Side-chain swaps in a nanobody against a TerB family protein

The target is a TerB family tellurite resistance protein from a Marinimicrobia bacterium.

Target sequence: MREAHDWVEKTLFILFSYAHITDWELADSERSLIQSKTRYIFKHINGDLKKYPSDIIEKKMVKAYQYWNEVKEDSVDEVLSELQAISSEIVSQNWFNSDFAEKLIEFLAEIAKADGVVLESEKFTLVDLANLWKVKPHL

Starting nanobody, numbered sequentially along the chain: QVQLQESGGGLVQAGGSLRLSCAVSGITASRNPLYWYRQAPGKQRELVAIIGVTGLTYYADSAKGRFTISRDNTKNTVYLQMDNLKPEDTAVYYCNAVIFKREYWGQGTQVTVSS

This is the structural model for those sequences.
């Protein structure tokens, strides 16, 4: 049984899944983008960063990446299963509104483009997710 | 590992129909968008249809109204029903998935539409 993860970690699981992947590594540009987006996500869910240790964002990234890697080591299909579960469950969270959903779609698009890959399949995947969240993809 | 296997191609007269199948293994077909592409001799490969995780579909203009993409989750298989076929539909048809930026392609199945 995997450890329980909080919603910052689960939301980051989504970001890592869309960032990804050649050869099990994030590009440095994708890592930097995910760090900036993690601050936004953490503040949205938990509020003011000043109430937390100065390394809280780094700790959340490390834990979320470990979570993602552990699932991936089981199989690609397990990552897809977990991603589908998280993407469905997030809708029921009281802090998850249409503005935040649209912002997450924007983040995913930025991350997908960070390594220079521009495929119609990646655009359609984001449209599909926006359809699940009942928001506009703004792609 | 993720594998895609197309079948159902063949020779058909114009106005006829064919149903292509894409058997998926290594992943659950309903958890990732799946694609049909085609490539005619001397032409670039072109997108034909997409089916998404939510069931959302997309069709290229050349396919709209004639082709239908569908998925049977109990068989882990995606289909392309092609109706009112025209000679210009003659091509090798490919099943495709993109998972975490990796592209997976089947071997292709030949569709030939005679006039």
């Amino acid at each position: 049984m995997r450890e329980a993860h909080d919603w910052v970690e689960k939301t980051l699981f989504i970001l890592f899944s869309y960032a990804h992947i050649t050869d099990w590594e994030l590009a440095d540009s994708e890592r930097s983008l995910i760090q900036s987006k993690t601050r936004y996500i953490f503040k949205h869910i938990n509020g003011d960063l000043k109430k937390y240790p100065s390394d809280i964002i780094e700790k959340k990234m490390v834990k979320a990446y470990q979570y993602w890697n552990e699932v991936k080591e089981d199989s690609v299909d397990e990552v897809l299963s977990e991603l589908q579960a998280i993407s469905s469950e997030i809708v029921s969270q009281n802090w998850f509104n249409s503005d935040f959903a649209e912002k997450l779609i924007e983040f995913l698009a930025e991350i997908a483009k960070a390594d220079g890959v521009v495929l119609e399949s990646e655009k359609f995947t984001l449209v599909d997710l926006a359809n699940l969240w009942k928001v506009k993809p703004h792609l | 590992q993720v594998q895609l296997q197309e079948s159902g191609g063949g020779l058909v007269q114009a106005g006829g129909s064919l149903r292509l199948s894409c058997a998926v293994s290594g992943i659950t077909a309903s958890r990732n968008p799946l694609y049909w592409y085609r490539q005619a001799p001397g032409k670039q490969r072109e997108l034909v249809a997409i089916i998404g995780v939510t069931g959302l579909t997309y069709y290229a203009d050349s396919a709209k109204g004639r082709f239908t993409i569908s998925r049977d989750n109990t068989k882990n298989t995606v289909y392309l029903q092609m109706d009112n076929l025209k000679p210009e539909d003659t091509a090798v048809y490919y099943c495709n998935a993109v998972i975490f930026k990796r592209e997976y392609w089947g071997q292709g199945t030949q569709v030939t539409v005679s006039s």

All structures and binding effects described here are computed, and none has been measured.

Candidate 1. Pro33Gln, in CDR1, is predicted to strengthen binding. Proline offers only a nonpolar contact with the target's Phe124. Glutamine keeps that contact and extends to the neighbouring Thr125, hydrogen bonding to both its backbone and its side chain. Elsewhere, the binder's Tyr35 loses its hydrogen bond to the backbone of target Ser121, and the binder's Lys101 loses its salt bridge to target Glu122. The new bonds seem to outweigh these losses, probably because a flexible amide can serve polar groups that proline leaves unpaired. This candidate becomes the incumbent, the best design so far and the base for further swaps.

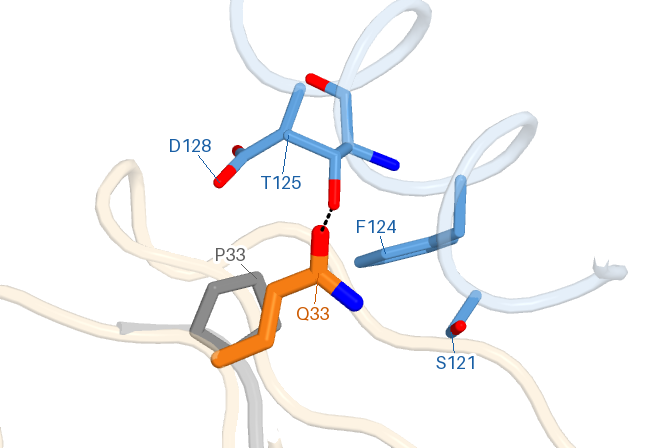
Pro33Gln near target Ser121, Phe124, Thr125 and Asp128, with the old side chain in gray, the new one in orange and the target's residues in blue. Only one of the repeated predictions is pictured each time, with dashes for its possible hydrogen bonds; only those that persist from model to model count as bonds in the text.

Candidate 2. Gly52Ala, in CDR2, is expected to reduce affinity sharply. The glycine only grazes the target's Phe124 and Asp128, yet with one added methyl group the nanobody can no longer be placed reliably on the target. There may be no room for a side chain here, or the loop may need a backbone shape that glycine adopts most easily. The incumbent keeps Gly52.

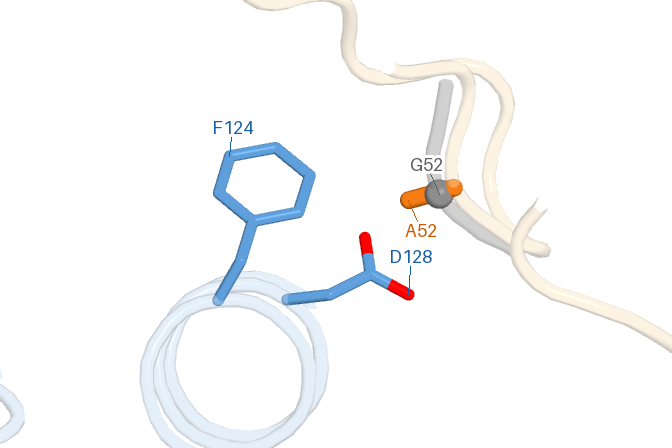
Gly52Ala beside target Phe124 and Asp128.

Candidate 3. Ser30Thr, in CDR1, is expected to hurt. Serine and threonine both make only glancing contact with the target's Gln84, while the binder's Ile99 loses its contact with target Leu80. The branched side chain might nudge the loops slightly, but the local contacts do not explain the result. Ser30 stays.

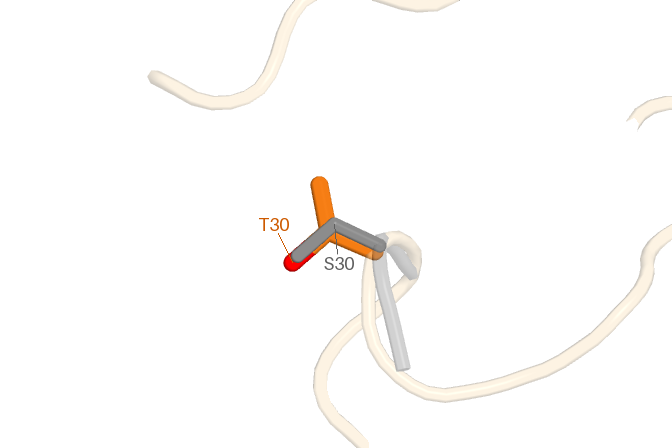
Ser30Thr, with no target residue close enough to be drawn.

Candidate 4. Phe100Ser, in CDR3, is predicted to weaken binding severely. The phenylalanine rests against the target's Ser17, Val76, Val79 and Leu80, a largely hydrophobic patch. With serine, no dependable model of the complex emerges. A small hydroxyl side chain would leave those greasy surfaces uncovered, which suggests that this position needs nonpolar bulk. The incumbent is unchanged.

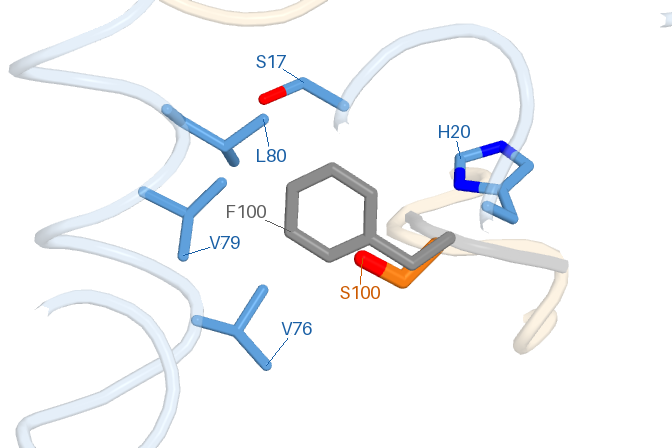
Phe100Ser among target Ser17, His20, Val76, Val79 and Leu80.

Candidate 5. Arg31Lys/Gly52Ala is expected to hurt a great deal. In the incumbent, Arg31 of CDR1 forms a salt bridge with the target's Asp77 and lies along its Leu80 and Ser81, while Gly52 sits lightly against target Phe124 and Asp128. The double variant has no trustworthy binding geometry. Since Gly52Ala does comparable damage alone, this candidate says little about lysine, which would at least preserve the positive charge. Neither swap is kept.

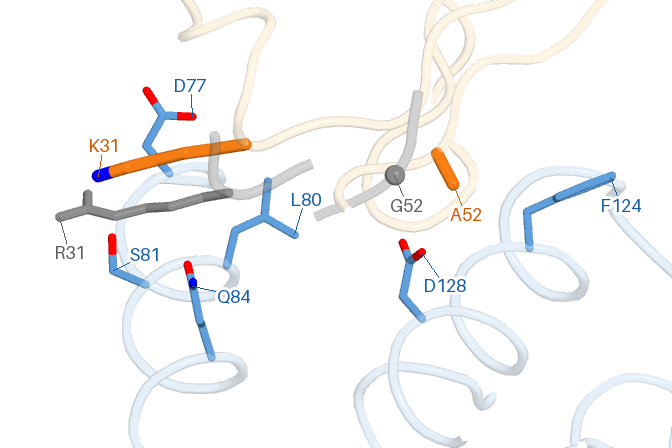
Arg31Lys/Gly52Ala with target Asp77, Leu80, Ser81, Gln84, Phe124 and Asp128.

Candidate 6. Phe100Leu is expected to enhance affinity. Leucine retains the contacts with the target's Ser17 and Val79, gives up Val76 and Leu80, and reaches Trp68. The binder's Lys101 now touches target Ala19 and hydrogen bonds to the backbone of target Ala112, and the binder's Tyr35 recovers its bond to the backbone of target Ser121. The binder's Leu56, meanwhile, loses a contact with target Val127. Leucine supplies the hydrophobicity that serine lacks, and its smaller, branched shape may let CDR3 settle better than a flat ring does. The new incumbent carries Gln33 and Leu100.

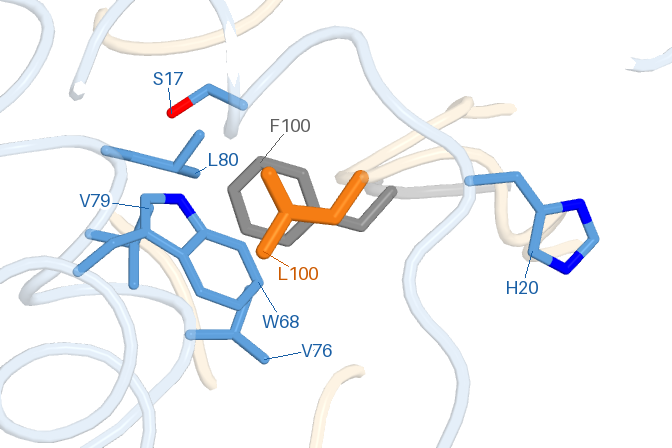
Phe100Leu among target Ser17, His20, Trp68, Val76, Val79 and Leu80.

Candidate 7. With Arg31Ile, affinity is expected to drop steeply. Arginine does two jobs, pairing its charged tip with the target's Asp77 and laying its stem against target Leu80 and Ser81. The isoleucine variant yields no credible bound arrangement. Isoleucine could in principle suit the leucine, but it has nothing to offer a carboxylate, so the loss of a polar partner for Asp77 is a likely cause. The incumbent retains Arg31.

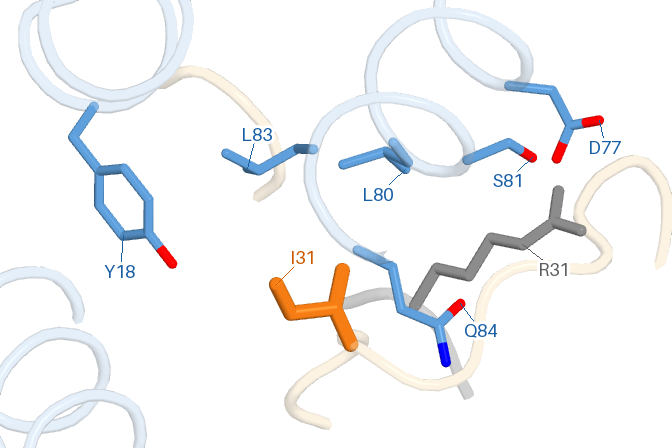
Arg31Ile near target Tyr18, Asp77, Leu80, Ser81, Leu83 and Gln84.

Candidate 8. Leu56Glu, in CDR2, is predicted to weaken binding greatly. The leucine leans on the aromatic ring of the target's Phe124, and with glutamate in its place the docking becomes uncertain. A carboxylate is costly to strip of water and makes a poor cover for a hydrophobic ring. It may also be repelled by the target's nearby Asp128. The swap is discarded.

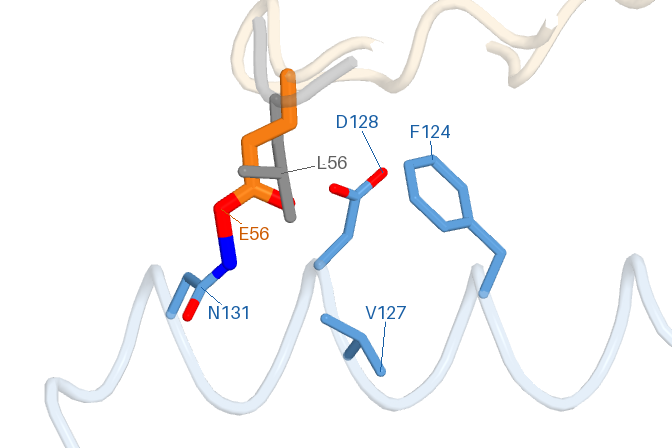
Leu56Glu beside target Phe124, Val127, Asp128 and Asn131.

Candidate 9. Gly52Tyr is expected to hurt badly. Where glycine just brushes the target's Phe124 and Asp128, tyrosine leaves the complex without a well-defined structure. A phenol might seem a good match for an aromatic ring and an acid, but a position that does not accept alanine is unlikely to have space for it. The incumbent stands.

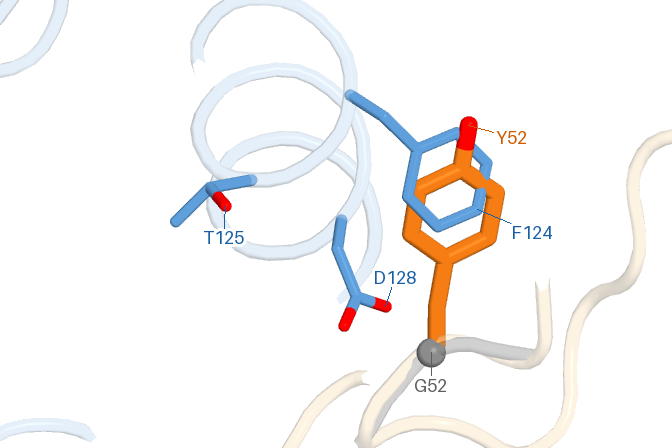
Gly52Tyr laid onto the incumbent's pose, with target Phe124, Thr125 and Asp128.

Candidate 10. Lys101His, in CDR3, is predicted to leave binding about the same. Lysine forms salt bridges with the target's Asp115 and Glu122, hydrogen bonds to the backbone of its Ala112, and touches its Ala19 and His20. Histidine gives up the salt bridges and the Ala112 bond but stays against Ala19 and His20. It also hydrogen bonds to Glu122 and meets target Tyr18, bonding to that residue's backbone. One set of polar contacts appears to compensate for the other, so a full positive charge may be optional here. With no clear gain, the incumbent keeps Lys101.

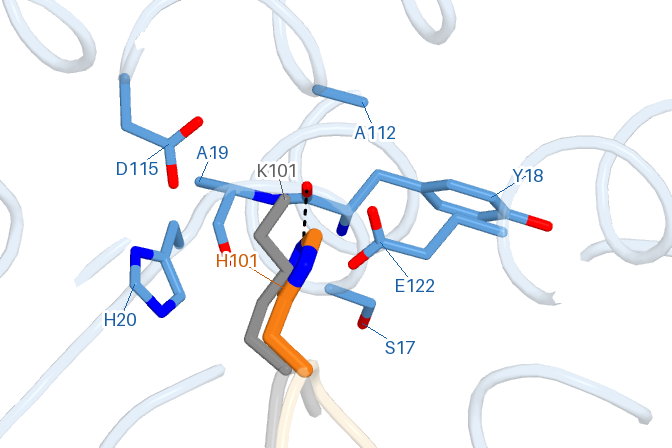
Lys101His among target Ser17, Tyr18, Ala19, His20, Ala112, Asp115 and Glu122.

Candidate 11. Val53Arg, in CDR2, is expected to reduce affinity. Both residues hydrogen bond through their backbone to the target's Asp128, and arginine adds a bond to target Tyr18. The binder also gains a hydrogen bond from Arg31 to target Gln84 and a contact from Leu56 to target Val127. Against this, its Gln33 loses a hydrogen bond to target Asp128, its Tyr35 loses the bond to the backbone of target Ser121, and its Lys101 leaves target Ala19. Making room for the long, charged side chain may shift the nanobody at a cost that the new contacts do not repay. Val53 remains.

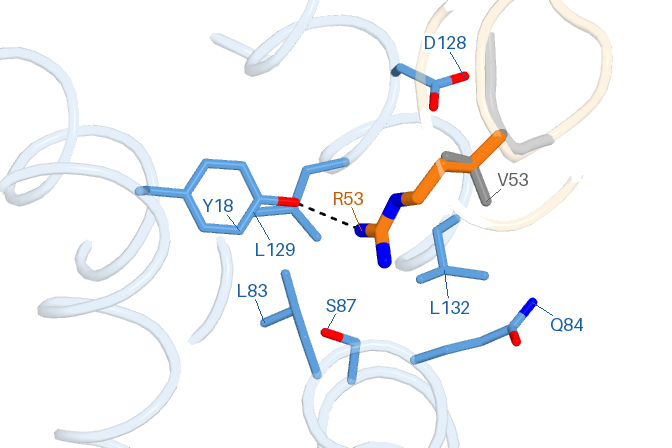
Val53Arg near target Tyr18, Leu83, Gln84, Ser87, Asp128, Leu129 and Leu132.

Candidate 12. For Arg31Asn/Leu100Phe, binding is predicted to weaken substantially. The shorter asparagine only skims the target's Asp77, Leu80, Ser81 and Gln84, and the salt bridge is gone. The restored phenylalanine contacts target Val76, Val79 and Leu80, but not Ser17 or Trp68. The binder's Ile27 comes away from target Asp77 and Leu80, and its Val53 gains a contact with target Gln84. Its Gln33 trades the bond to target Asp128 for bonds to the backbone of target Ser121 and Thr125. A loosened CDR1 is a plausible cause, but the pair also undoes a favorable swap at position 100, so the loss cannot be assigned to asparagine alone. Both swaps are dropped.

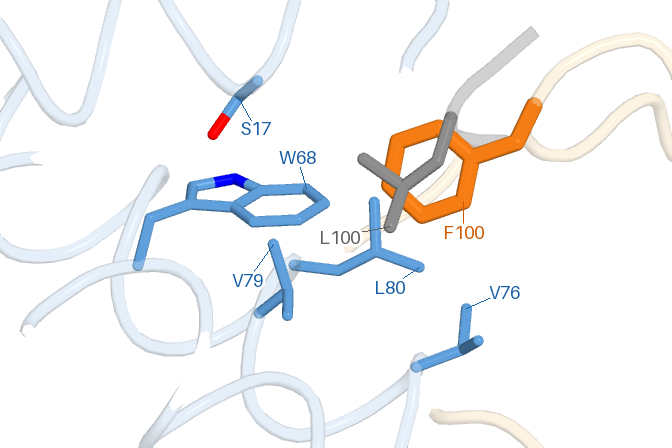
The Leu100Phe swap among target Ser17, Trp68, Val76, Val79 and Leu80.

Candidate 13. Gly52Pro is expected to cause a large loss of affinity. Glycine's faint contact with the target's Phe124 and Asp128 gives way to a model in which the nanobody's placement is unreliable. Proline adds bulk and also locks the backbone, so either crowding or a distorted CDR2 could be responsible. The incumbent is unaffected.

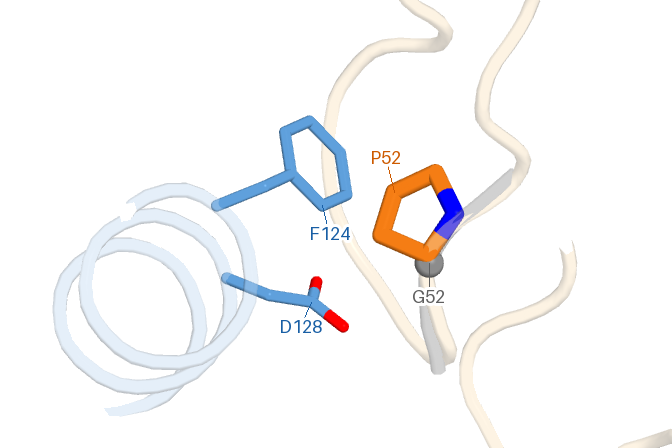
Gly52Pro laid onto the incumbent's pose, with target Phe124 and Asp128.

Candidate 14. Leu56Gln is predicted to weaken binding drastically. Replacing the leucine that covers the target's Phe124 again leaves no convincing complex. Glutamine resembles glutamate in size but is neutral, so charge repulsion cannot account for both results. The simpler inference is that this position needs a hydrophobic side chain against the ring. Leu56 is retained.

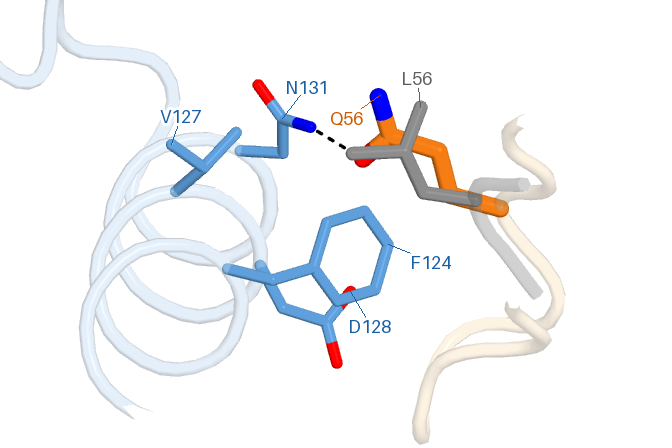
Leu56Gln beside target Phe124, Val127, Asp128 and Asn131.

Candidate 15. Gly52Phe is likewise expected to hurt severely. The variant finds no clear seat on the target, whereas glycine fits close to target Phe124 and Asp128. Phenylalanine fares as tyrosine does, so the tyrosine hydroxyl is probably not the problem, and aromatic stacking with Phe124 does not appear to be available from here. The incumbent holds.

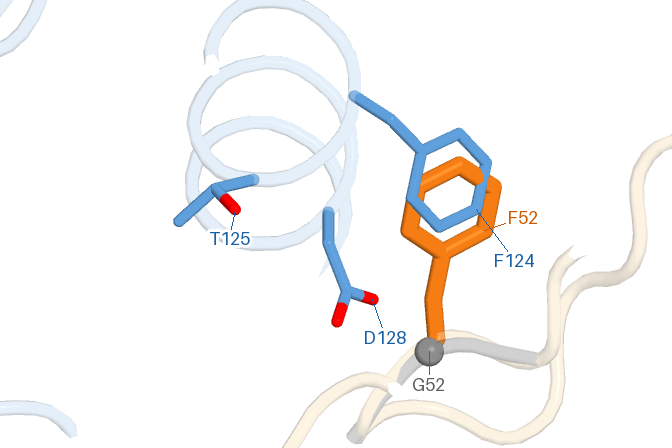
Gly52Phe laid onto the incumbent's pose, with target Phe124, Thr125 and Asp128.

Candidate 16. Tyr58Asp/Ile99Lys is expected to reduce affinity by a wide margin. In the incumbent, Tyr58 of CDR2 lies against the target's Phe124, and Ile99 of CDR3 against its Val76 and Leu80. With both replaced, the binding mode cannot be modelled with any assurance. Each swap puts a charge where a nonpolar surface was covered, so either could be harmful, but their effects cannot be separated. Neither is carried forward.

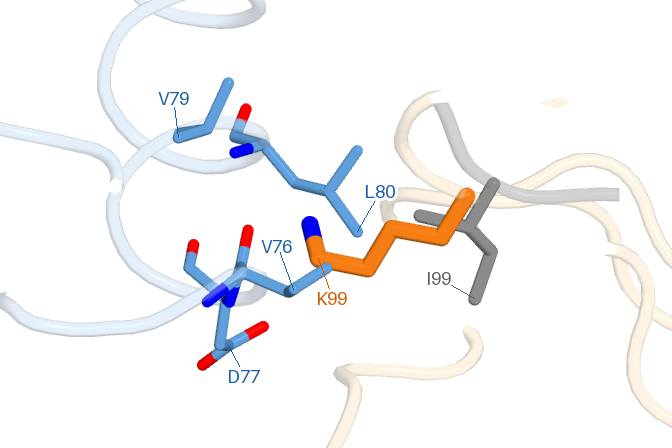
The Ile99Lys swap laid onto the incumbent's pose, with target Val76, Asp77, Val79 and Leu80.

Candidate 17. With Gly52Ser, binding is predicted to weaken markedly. Serine is small and could in principle hydrogen bond to the target's Asp128, which glycine only grazes along with Phe124. Even so, no reliable complex results. Small, large, polar and nonpolar replacements all behave alike, pointing to a need for glycine's minimal size or backbone freedom. Gly52 stays in the incumbent.

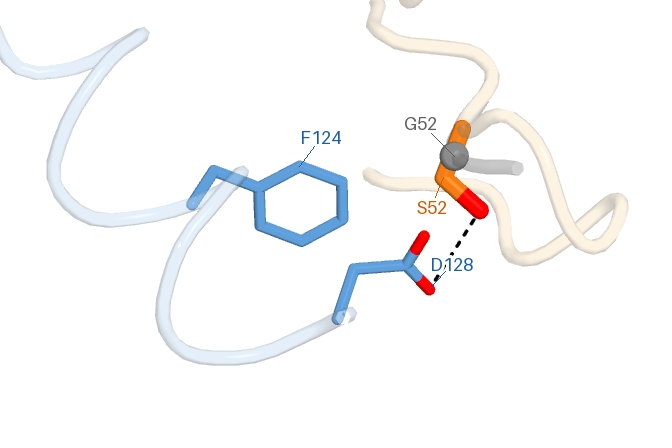
Gly52Ser beside target Phe124 and Asp128.

Candidate 18. Arg31His/Tyr35Leu is expected to enhance affinity. Histidine replaces the salt bridge to the target's Asp77 with a hydrogen bond and preserves the contacts with target Leu80 and Ser81. Leucine still touches target Ser121 but cannot make tyrosine's hydrogen bond to its backbone. The binder's Gln33 now bonds to the backbone of target Ser121 and Thr125 while releasing target Asp128. The binder's Val53 gains a contact with target Gln84, and its Ile99 loses one with target Val76.

Histidine seems to meet the needs of position 31 by reaching Asp77 with a polar group while covering the surface beside it. The changes at Gln33 and Val53 also appear in candidate 12, so they cannot explain the gain by themselves. Neither swap is tested alone, and the credit belongs to the pair, which joins the incumbent.

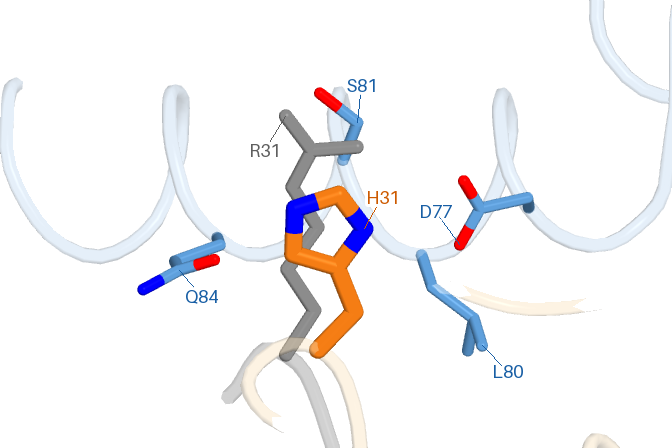
The Arg31His swap near target Asp77, Leu80, Ser81 and Gln84.

The best design overall is candidate 18, which carries Arg31His/Pro33Gln/Tyr35Leu/Phe100Leu. It is predicted to bind much more strongly than the starting nanobody, and its interface is modelled with confidence.

Final nanobody: QVQLQESGGGLVQAGGSLRLSCAVSGITASHNQLLWYRQAPGKQRELVAIIGVTGLTYYADSAKGRFTISRDNTKNTVYLQMDNLKPEDTAVYYCNAVILKREYWGQGTQVTVSS

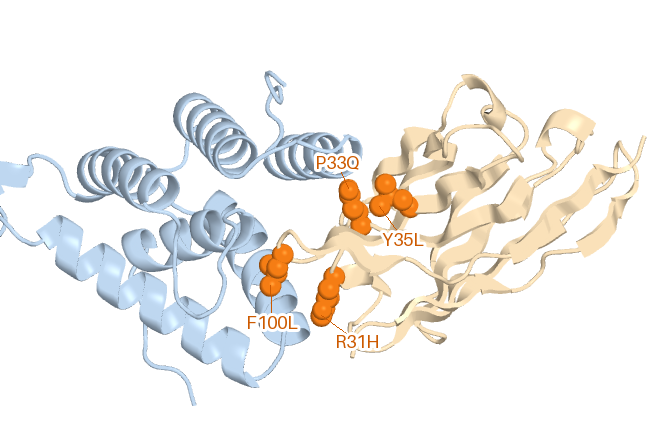
The whole final complex, with the target in pale blue, the binder in pale orange and the side chains that differ from the start as orange spheres.

Against this target, the predictions favor a binder that covers two hydrophobic areas and pairs with the polar groups around them. One area, around target Val79 and Leu80, is met by the binder's Ile27, Ile99 and Leu100. Position 100 does better with leucine than with phenylalanine, and far worse with serine. The other area is target Phe124, covered by the binder's Ile50, Leu56 and Tyr58. The models favor keeping position 56 hydrophobic and position 52 as glycine.

For the polar contacts, the predictions favor a side chain at binder position 31 that can reach and bond to target Asp77, such as arginine, or histidine when accompanied by Leu35. Glutamine at position 33 supplies hydrogen bonds around target Ser121 and Thr125, and lysine and histidine serve about equally at position 101, near target Glu122. The binder's Thr28 bonds to target Asp77, and its Thr54 and the backbone of its Val53 bond to target Asp128, although neither threonine is tested by a swap.

The predictions argue against polar or charged replacements on the hydrophobic areas, any of the tested side chains at binder position 52, isoleucine at 31, arginine at 53 and threonine at 30.